The target is an MBL fold metallo-hydrolase, possibly just one domain of it.

Target sequence: MKFKILNIDVQHYKPRNRTIGVIWLANDENIFIDSGLNQMTLRNTFDDIRELTPKEKKAIQEIIKDNLQIIEF

Starting nanobody, numbered sequentially along the chain: QVQLVESGGGSVQAGGSLRLSCAASGRTFSLFSMAWFRQAPGKERENVAVIFWRSGHPYYAESVKGRFTISRDNAKNTVYLQMNSLKPEDTAVYYCAAMERFSFYFTDPENYDYWGQGTQVTVSS

Predicted starting complex, target first:
């Protein structure tokens, strides 16, 4: 996987089983995540937006597992 | 709830520096981000900088990039705005704000749940 991850700001809301947030990448790029919208999108340096590929989504899900902020109420 | 108290405002000559502080209290563990906004007379409140709470990742409005630095001290639940190379155009009331749930529109003041009372910054030539 080729994403250079700088920071992860992703929350998981247990009451709604919803994961939402942003992964900050190099070059001012980011990945937006909203499980309620089935969204994992890359915003590149030119502000173009694309959905992550299935392989990329799987890799990002593994990275998120150790970096979630859990919100219970 | 979360309570925010700003300090550090004042008057300075153009080219000078100021450091603003925002002390957060209450249930801060659920915050997603904190931000500085400013409002000059007759203008709408605008975003200056955001710091994402878990990572410490900063975001800056284009007008302040390279001059302002947002940072935090987790032990004190305090966010700072170091303002360098100040210009008369930076004159405004500066507000600290906090967001509890993420919004894609994190520079929009309507998405911030908690606000401080504001601190005046005046930059004279």
């Amino acid at each position: 996987m080729k994403f250079k991850i700088l920071n992860i700001d992703v929350q998981h809301y247990k009451p709604r089983n919803r994961t939402i947030g942003v992964i900050w990448l190099a070059n001012d790029e980011n990945i937006f995540i909203d499980s309620g919208l089935n969204q994992m999108t890359l915003r590149n340096t030119f502000d173009d937006i694309r959905e992550l590929t299935p392989k990329e989504k799987k890799a990002i899900q593994e990275i998120i597992k150790d970096n979630l902020q859990i919100i219970e109420f | 709830q979360v309570q925010l108290v700003e300090s550090g405002g004042g008057s300075v000559q153009a080219g000078g520096s100021l450091r603003l502080s925002c002390a957060a209290s209450g249930r801060t563990f659920s915050l997603f981000s904190m931000a500085w906004f400013r409002q000059a007379p007759g203008k709408e409140r605008e975003n200056v900088a955001v710091i994402f709470w878990r990572s410490g990742h900063p975001y800056y409005a284009e007008s302040v990039k390279g001059r302002f630095t947002i940072s935090r001290d987790n032990a004190k639940n305090t966010v700072y705005l170091q303002m360098n190379s100040l210009k008369p155009e930076d004159t405004a009331v500066y507000y600290c704000a906090a967001m509890e749930r993420f919004s894609f529109y994190f520079t929009d003041p309507e998405n911030y749940d908690y606000w401080g009372q504001g601190t005046q910054v005046t930059v004279s030539s």

All structures and binding outcomes here were predicted from models of the complex, not measured.

The F52I, S55F, E100D and F102Y variant looked like a worse predicted binder than the starting design. Neither molecule docked convincingly, so no contacts could explain the effect of these CDR2 and CDR3 mutations. The start remained the reference.

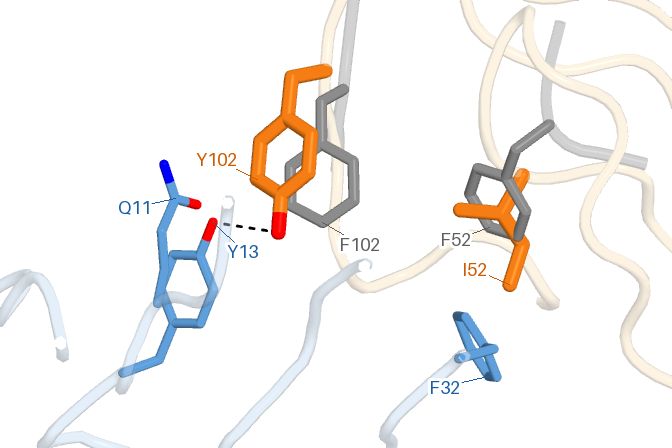
F102Y and F52I near target Gln11, Tyr13 and Phe32, with the old binder laid onto the new pose (old side chains gray, new ones orange, target residues blue). Each close-up shows one of several predicted models, with close polar atoms joined by dashes; only those that persist from model to model count as bonds in the text.

For L31I, F52W, F102I and F106V, the predicted call was reduced binding. These swaps kept hydrophobic side chains in all three CDRs while changing their shapes, but again there was no reliable pose to interpret. They were dropped.

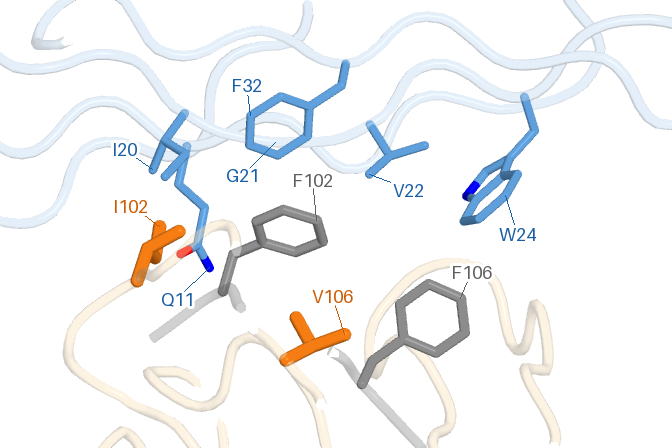
F102I and F106V near target Gln11, Ile20, Val22, Trp24 and Phe32.

Binding was evaluated for F52S alone, which hurt it in the model. Trading a CDR2 aromatic ring for a small hydroxyl left the docking uncertain and the cause unclear. The reference stayed put.

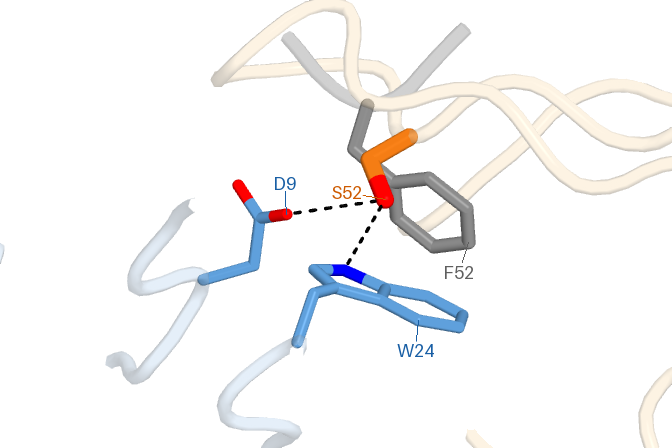
F52S beside target Asp9 and Trp24.

Put simply, W53V with M99S was predicted to make the nanobody stick more tightly. The pair became the reference, and the model now settled on a pose. Neither Val53 in CDR2 nor Ser99 in CDR3 steadily touched the target, so the benefit was probably indirect, perhaps from smaller side chains letting the loops sit differently.

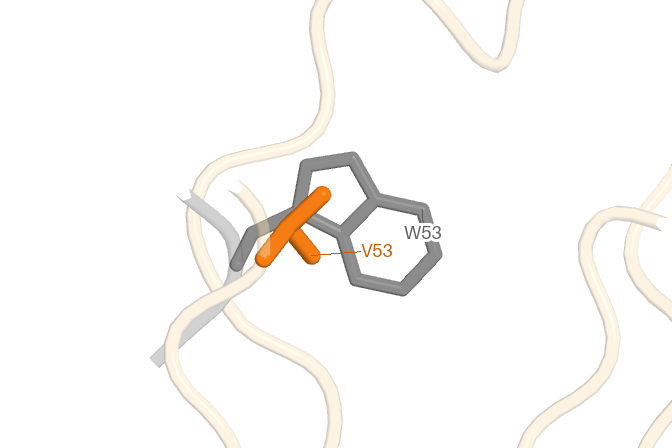
W53V, with no target residue close enough to draw.

F32L with H57S seemed, on computation, to hurt binding badly. In the reference, the binder's Phe32 in CDR1 lay against target Asp9 and Gln11, while His57 in CDR2 hydrogen-bonded to Asn7 and rested on Asn7 and Trp24. With both rings gone, the pose became unreliable. Either loss could have been responsible, and neither mutation was kept.

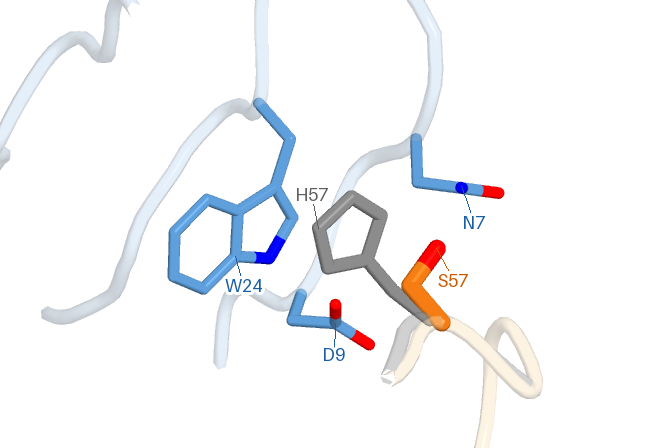
H57S near target Asn7, Asp9 and Trp24, with the variant laid onto the earlier pose.

The H57Y and F104I variant looked like a far worse predicted binder and was discarded. It had no dependable pose. Tyrosine may have been too long to reproduce His57's bond to target Asn7, or isoleucine may have poorly replaced CDR3's Phe104, which had packed against the target's Phe32.

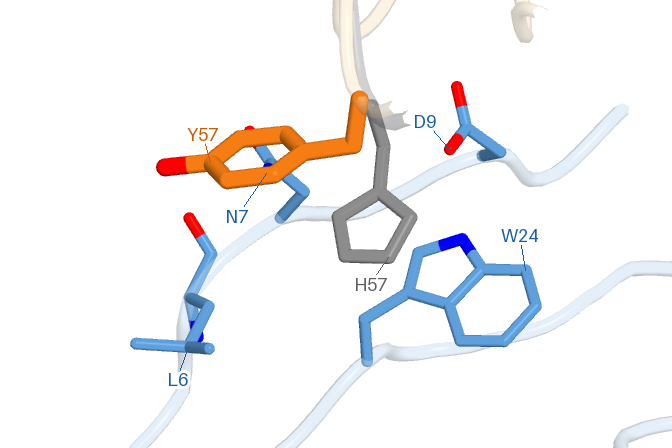
H57Y near target Leu6, Asn7, Asp9 and Trp24, with the variant laid onto the earlier pose.

For S30Y, the predicted call was enhanced binding. Ser30 in CDR1 had only grazed target Gln69, whereas tyrosine reached Phe73, the last residue of the target chain. Added aromatic packing was the likely reason, and this became the reference.

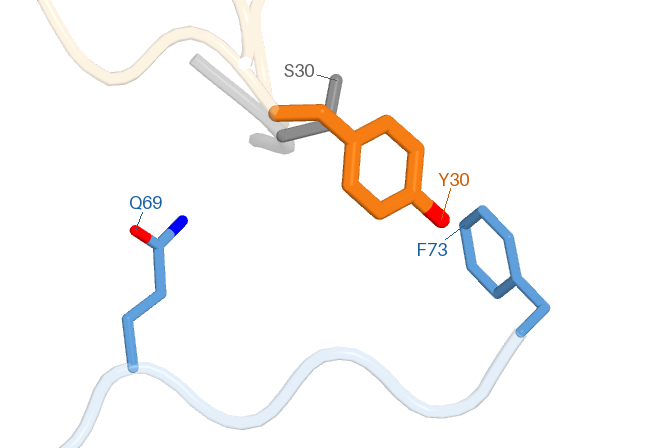
S30Y beside target Gln69 and Phe73.

F29D, S33A, F52S and E100P together helped modelled binding and were carried forward. The binder's Phe52 had packed on target Asp9 and Trp24; Ser52 instead hydrogen-bonded to Asp9, a natural match between a hydroxyl and a carboxylate. Pro100 retained Glu100's backbone hydrogen bond to target Gln11, and positions 29 and 33 made no lasting contact before or after.

Elsewhere, the binder's Phe32 gained packing on target Gln69, His57 on Leu6, and Tyr59 on Trp24. Binder Tyr30 lost Phe73, and Phe102 lost both its packing on Ile20 and its backbone bond to Gln11. No single mutation could be credited. Since F52S alone had hurt the starting design, its effect may have depended on the surrounding residues, or its companions may have outweighed it.

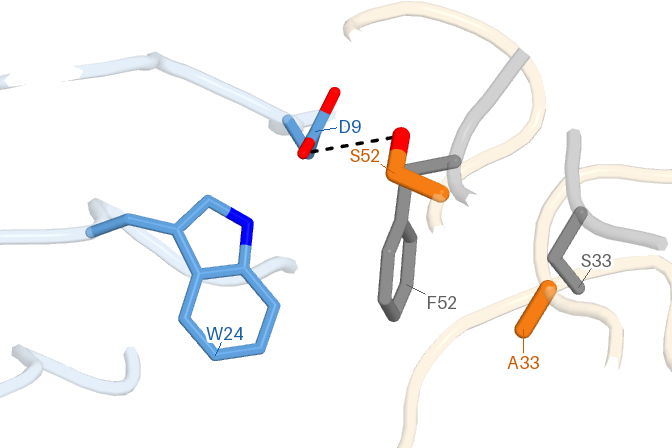
F52S and S33A, shown with target Asp9 and Trp24.

F32Y, S52V, P100L and R101Q were predicted to make the binder stick much less tightly, and were dropped. No clear pose survived. Valine could not supply Ser52's hydroxyl to target Asp9, tyrosine added a polar group to a well-packed ring, and leucine removed proline's backbone constraint. Any of these might have mattered. Binder Arg101 had only brushed target Gln11 and Tyr13.

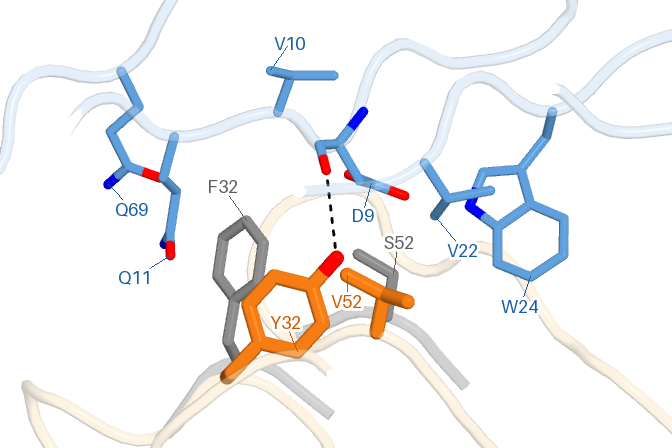
F32Y and S52V near target Asp9, Gln11, Trp24 and Gln69.

F32T alone seemed to hurt predicted binding severely and was not kept. The binder's phenylalanine had spanned target Asp9, Gln11 and Gln69, but threonine reached only Gln11. Binder Pro100's backbone bond moved from Gln11 to Tyr13, and Phe104 lost Thr41. Tyr30 regained target Phe73 and Phe102 its bond to Gln11, without making up the difference. The broad ring apparently helped seat the neighbouring loops too.

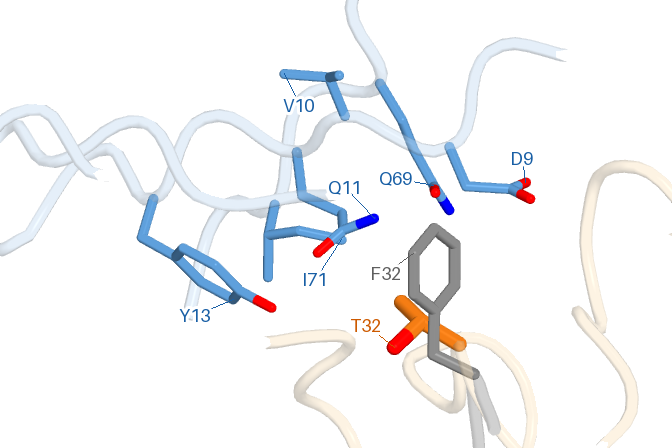
F32T near target Asp9, Gln11, Tyr13 and Gln69.

The R54Y, S55N, H57L and S103T variant looked far worse than the reference in the prediction, and its docking was uncertain. Binder Arg54 had lain against target Gln69. Ser55 had packed on Asn7 and bonded to Asp9 through both backbone and side chain, and His57 had bonded to Asn7 while touching Leu6 and Trp24. Disturbing this polar CDR2 network seemed a likelier cause than changing Ser103, which only skimmed the target's Phe32. The reference was unchanged.

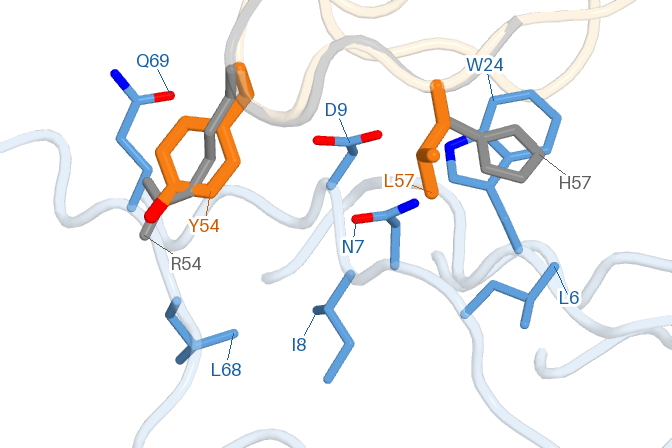
R54Y and H57L near target Leu6, Asn7, Asp9, Trp24 and Gln69, with the variant laid onto the earlier pose.

For P100T with F104W, the predicted call was sharply reduced binding, so both were rejected. Binder Phe104 had nestled against target Phe32, Thr41 and Ile49, and Pro100 had made the backbone bond to Gln11. The variant had no trustworthy pose. Tryptophan may have overfilled that patch, or threonine may have loosened CDR3.

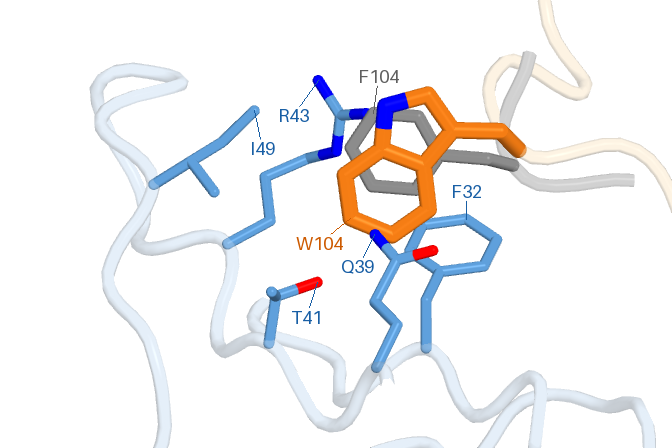
F104W near target Phe32, Thr41 and Ile49.

Binding was evaluated for V53P with R101K, which hurt it greatly in the model and left no convincing pose. The contacts explained little, since binder Val53 had no steady partner and Arg101 only grazed target Gln11 and Tyr13. Proline might have distorted CDR2 next to Ser52. Neither was kept.

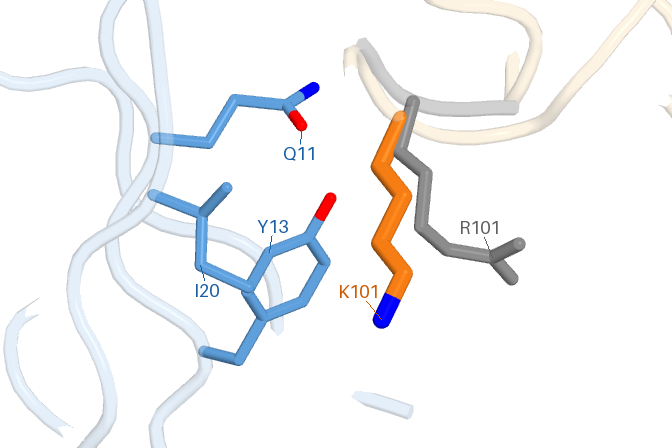
R101K near target Gln11, Tyr13 and Ile20.

Put simply, S52H with S55H made the nanobody stick much less tightly in the prediction. Both serines had hydrogen-bonded to target Asp9. The variant docked differently, with His52 lacking a stable contact and His55 packing on target Val22 and Phe32 and making a backbone bond to Asn30. The rings were probably too bulky for the original arrangement, and the serines stayed.

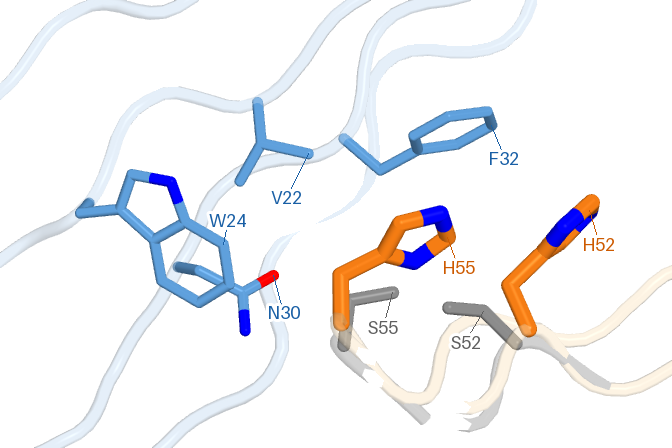
S55H and S52H near target Val22, Trp24, Asn30 and Phe32, with the old binder laid onto the new pose.

F106R seemed to hurt computed binding heavily and was dropped. Phe106 in CDR3 had covered target Val22 and Trp24, and with arginine the model could no longer place the binder reliably. A flexible, charged side chain was presumably a poor match for that hydrophobic strand surface.

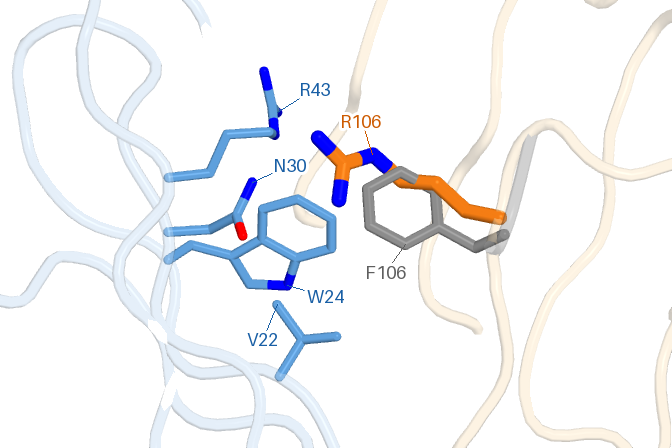
F106R near target Val22, Trp24, Asn30 and Arg43, with the variant laid onto the earlier pose.

The D108Y and E110K variant looked like a better predicted binder and became the reference. Neither CDR3 position held a target contact before or after, although binder Tyr30 recovered its packing on target Phe73. Removing two acidic residues and adding a lysine might have altered the loop's shape or electrostatics, but the contacts did not establish a cause.

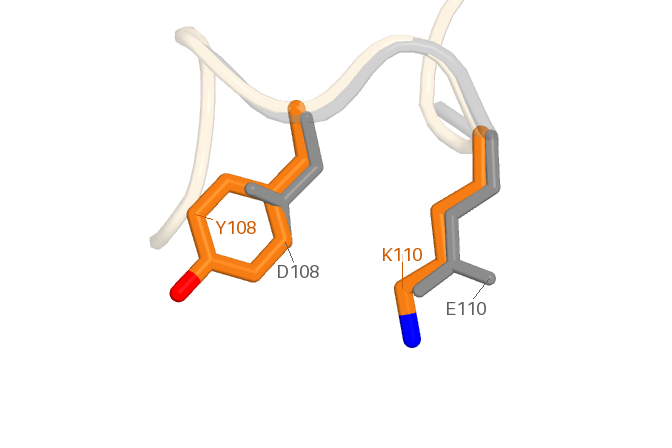
D108Y and E110K, with no target residue near enough to draw.

That variant was the best overall, carrying F29D, S30Y, S33A, F52S, W53V, M99S, E100P, D108Y and E110K. It had a confidently modelled interface and was predicted to bind far better than the start.

Final sequence: QVQLVESGGGSVQAGGSLRLSCAASGRTDYLFAMAWFRQAPGKERENVAVISVRSGHPYYAESVKGRFTISRDNAKNTVYLQMNSLKPEDTAVYYCAASPRFSFYFTYPKNYDYWGQGTQVTVSS

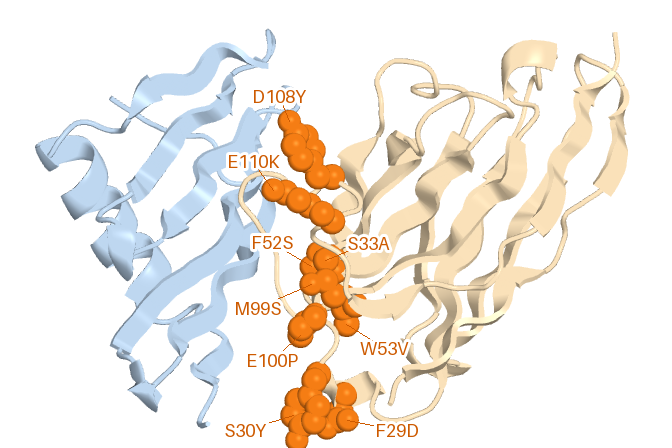
The final complex, with the target pale blue, the binder pale orange and side chains that differ from the start as orange spheres.

Overall, the predictions favored aromatic rings against the target's strands. Binder Phe102 and Phe106 covered Val22 and Trp24, Tyr59 joined them on Trp24, and Phe104 sat on target Phe32, Thr41 and Ile49. In CDR1, the binder's Phe32 spanned Asp9, Gln11 and Gln69, and Tyr30 reached Phe73. Single mutations supported positions 30, 32 and 106 most directly.

For the target's polar groups, the models favored compact hydrogen-bonding partners: Ser52 and Ser55 for Asp9, His57 for Asn7, and the Pro100 backbone for Gln11. Binder Arg54 also bonded to the backbone of target Asn67, and framework Lys65 formed a salt bridge with Asp28.

The predictions argued most clearly against a small side chain at binder position 32 and a charged one at 106. On the weaker evidence of combined mutations, they also discouraged bulk at 52 and 55, proline at 53, and replacing His57 or Phe104.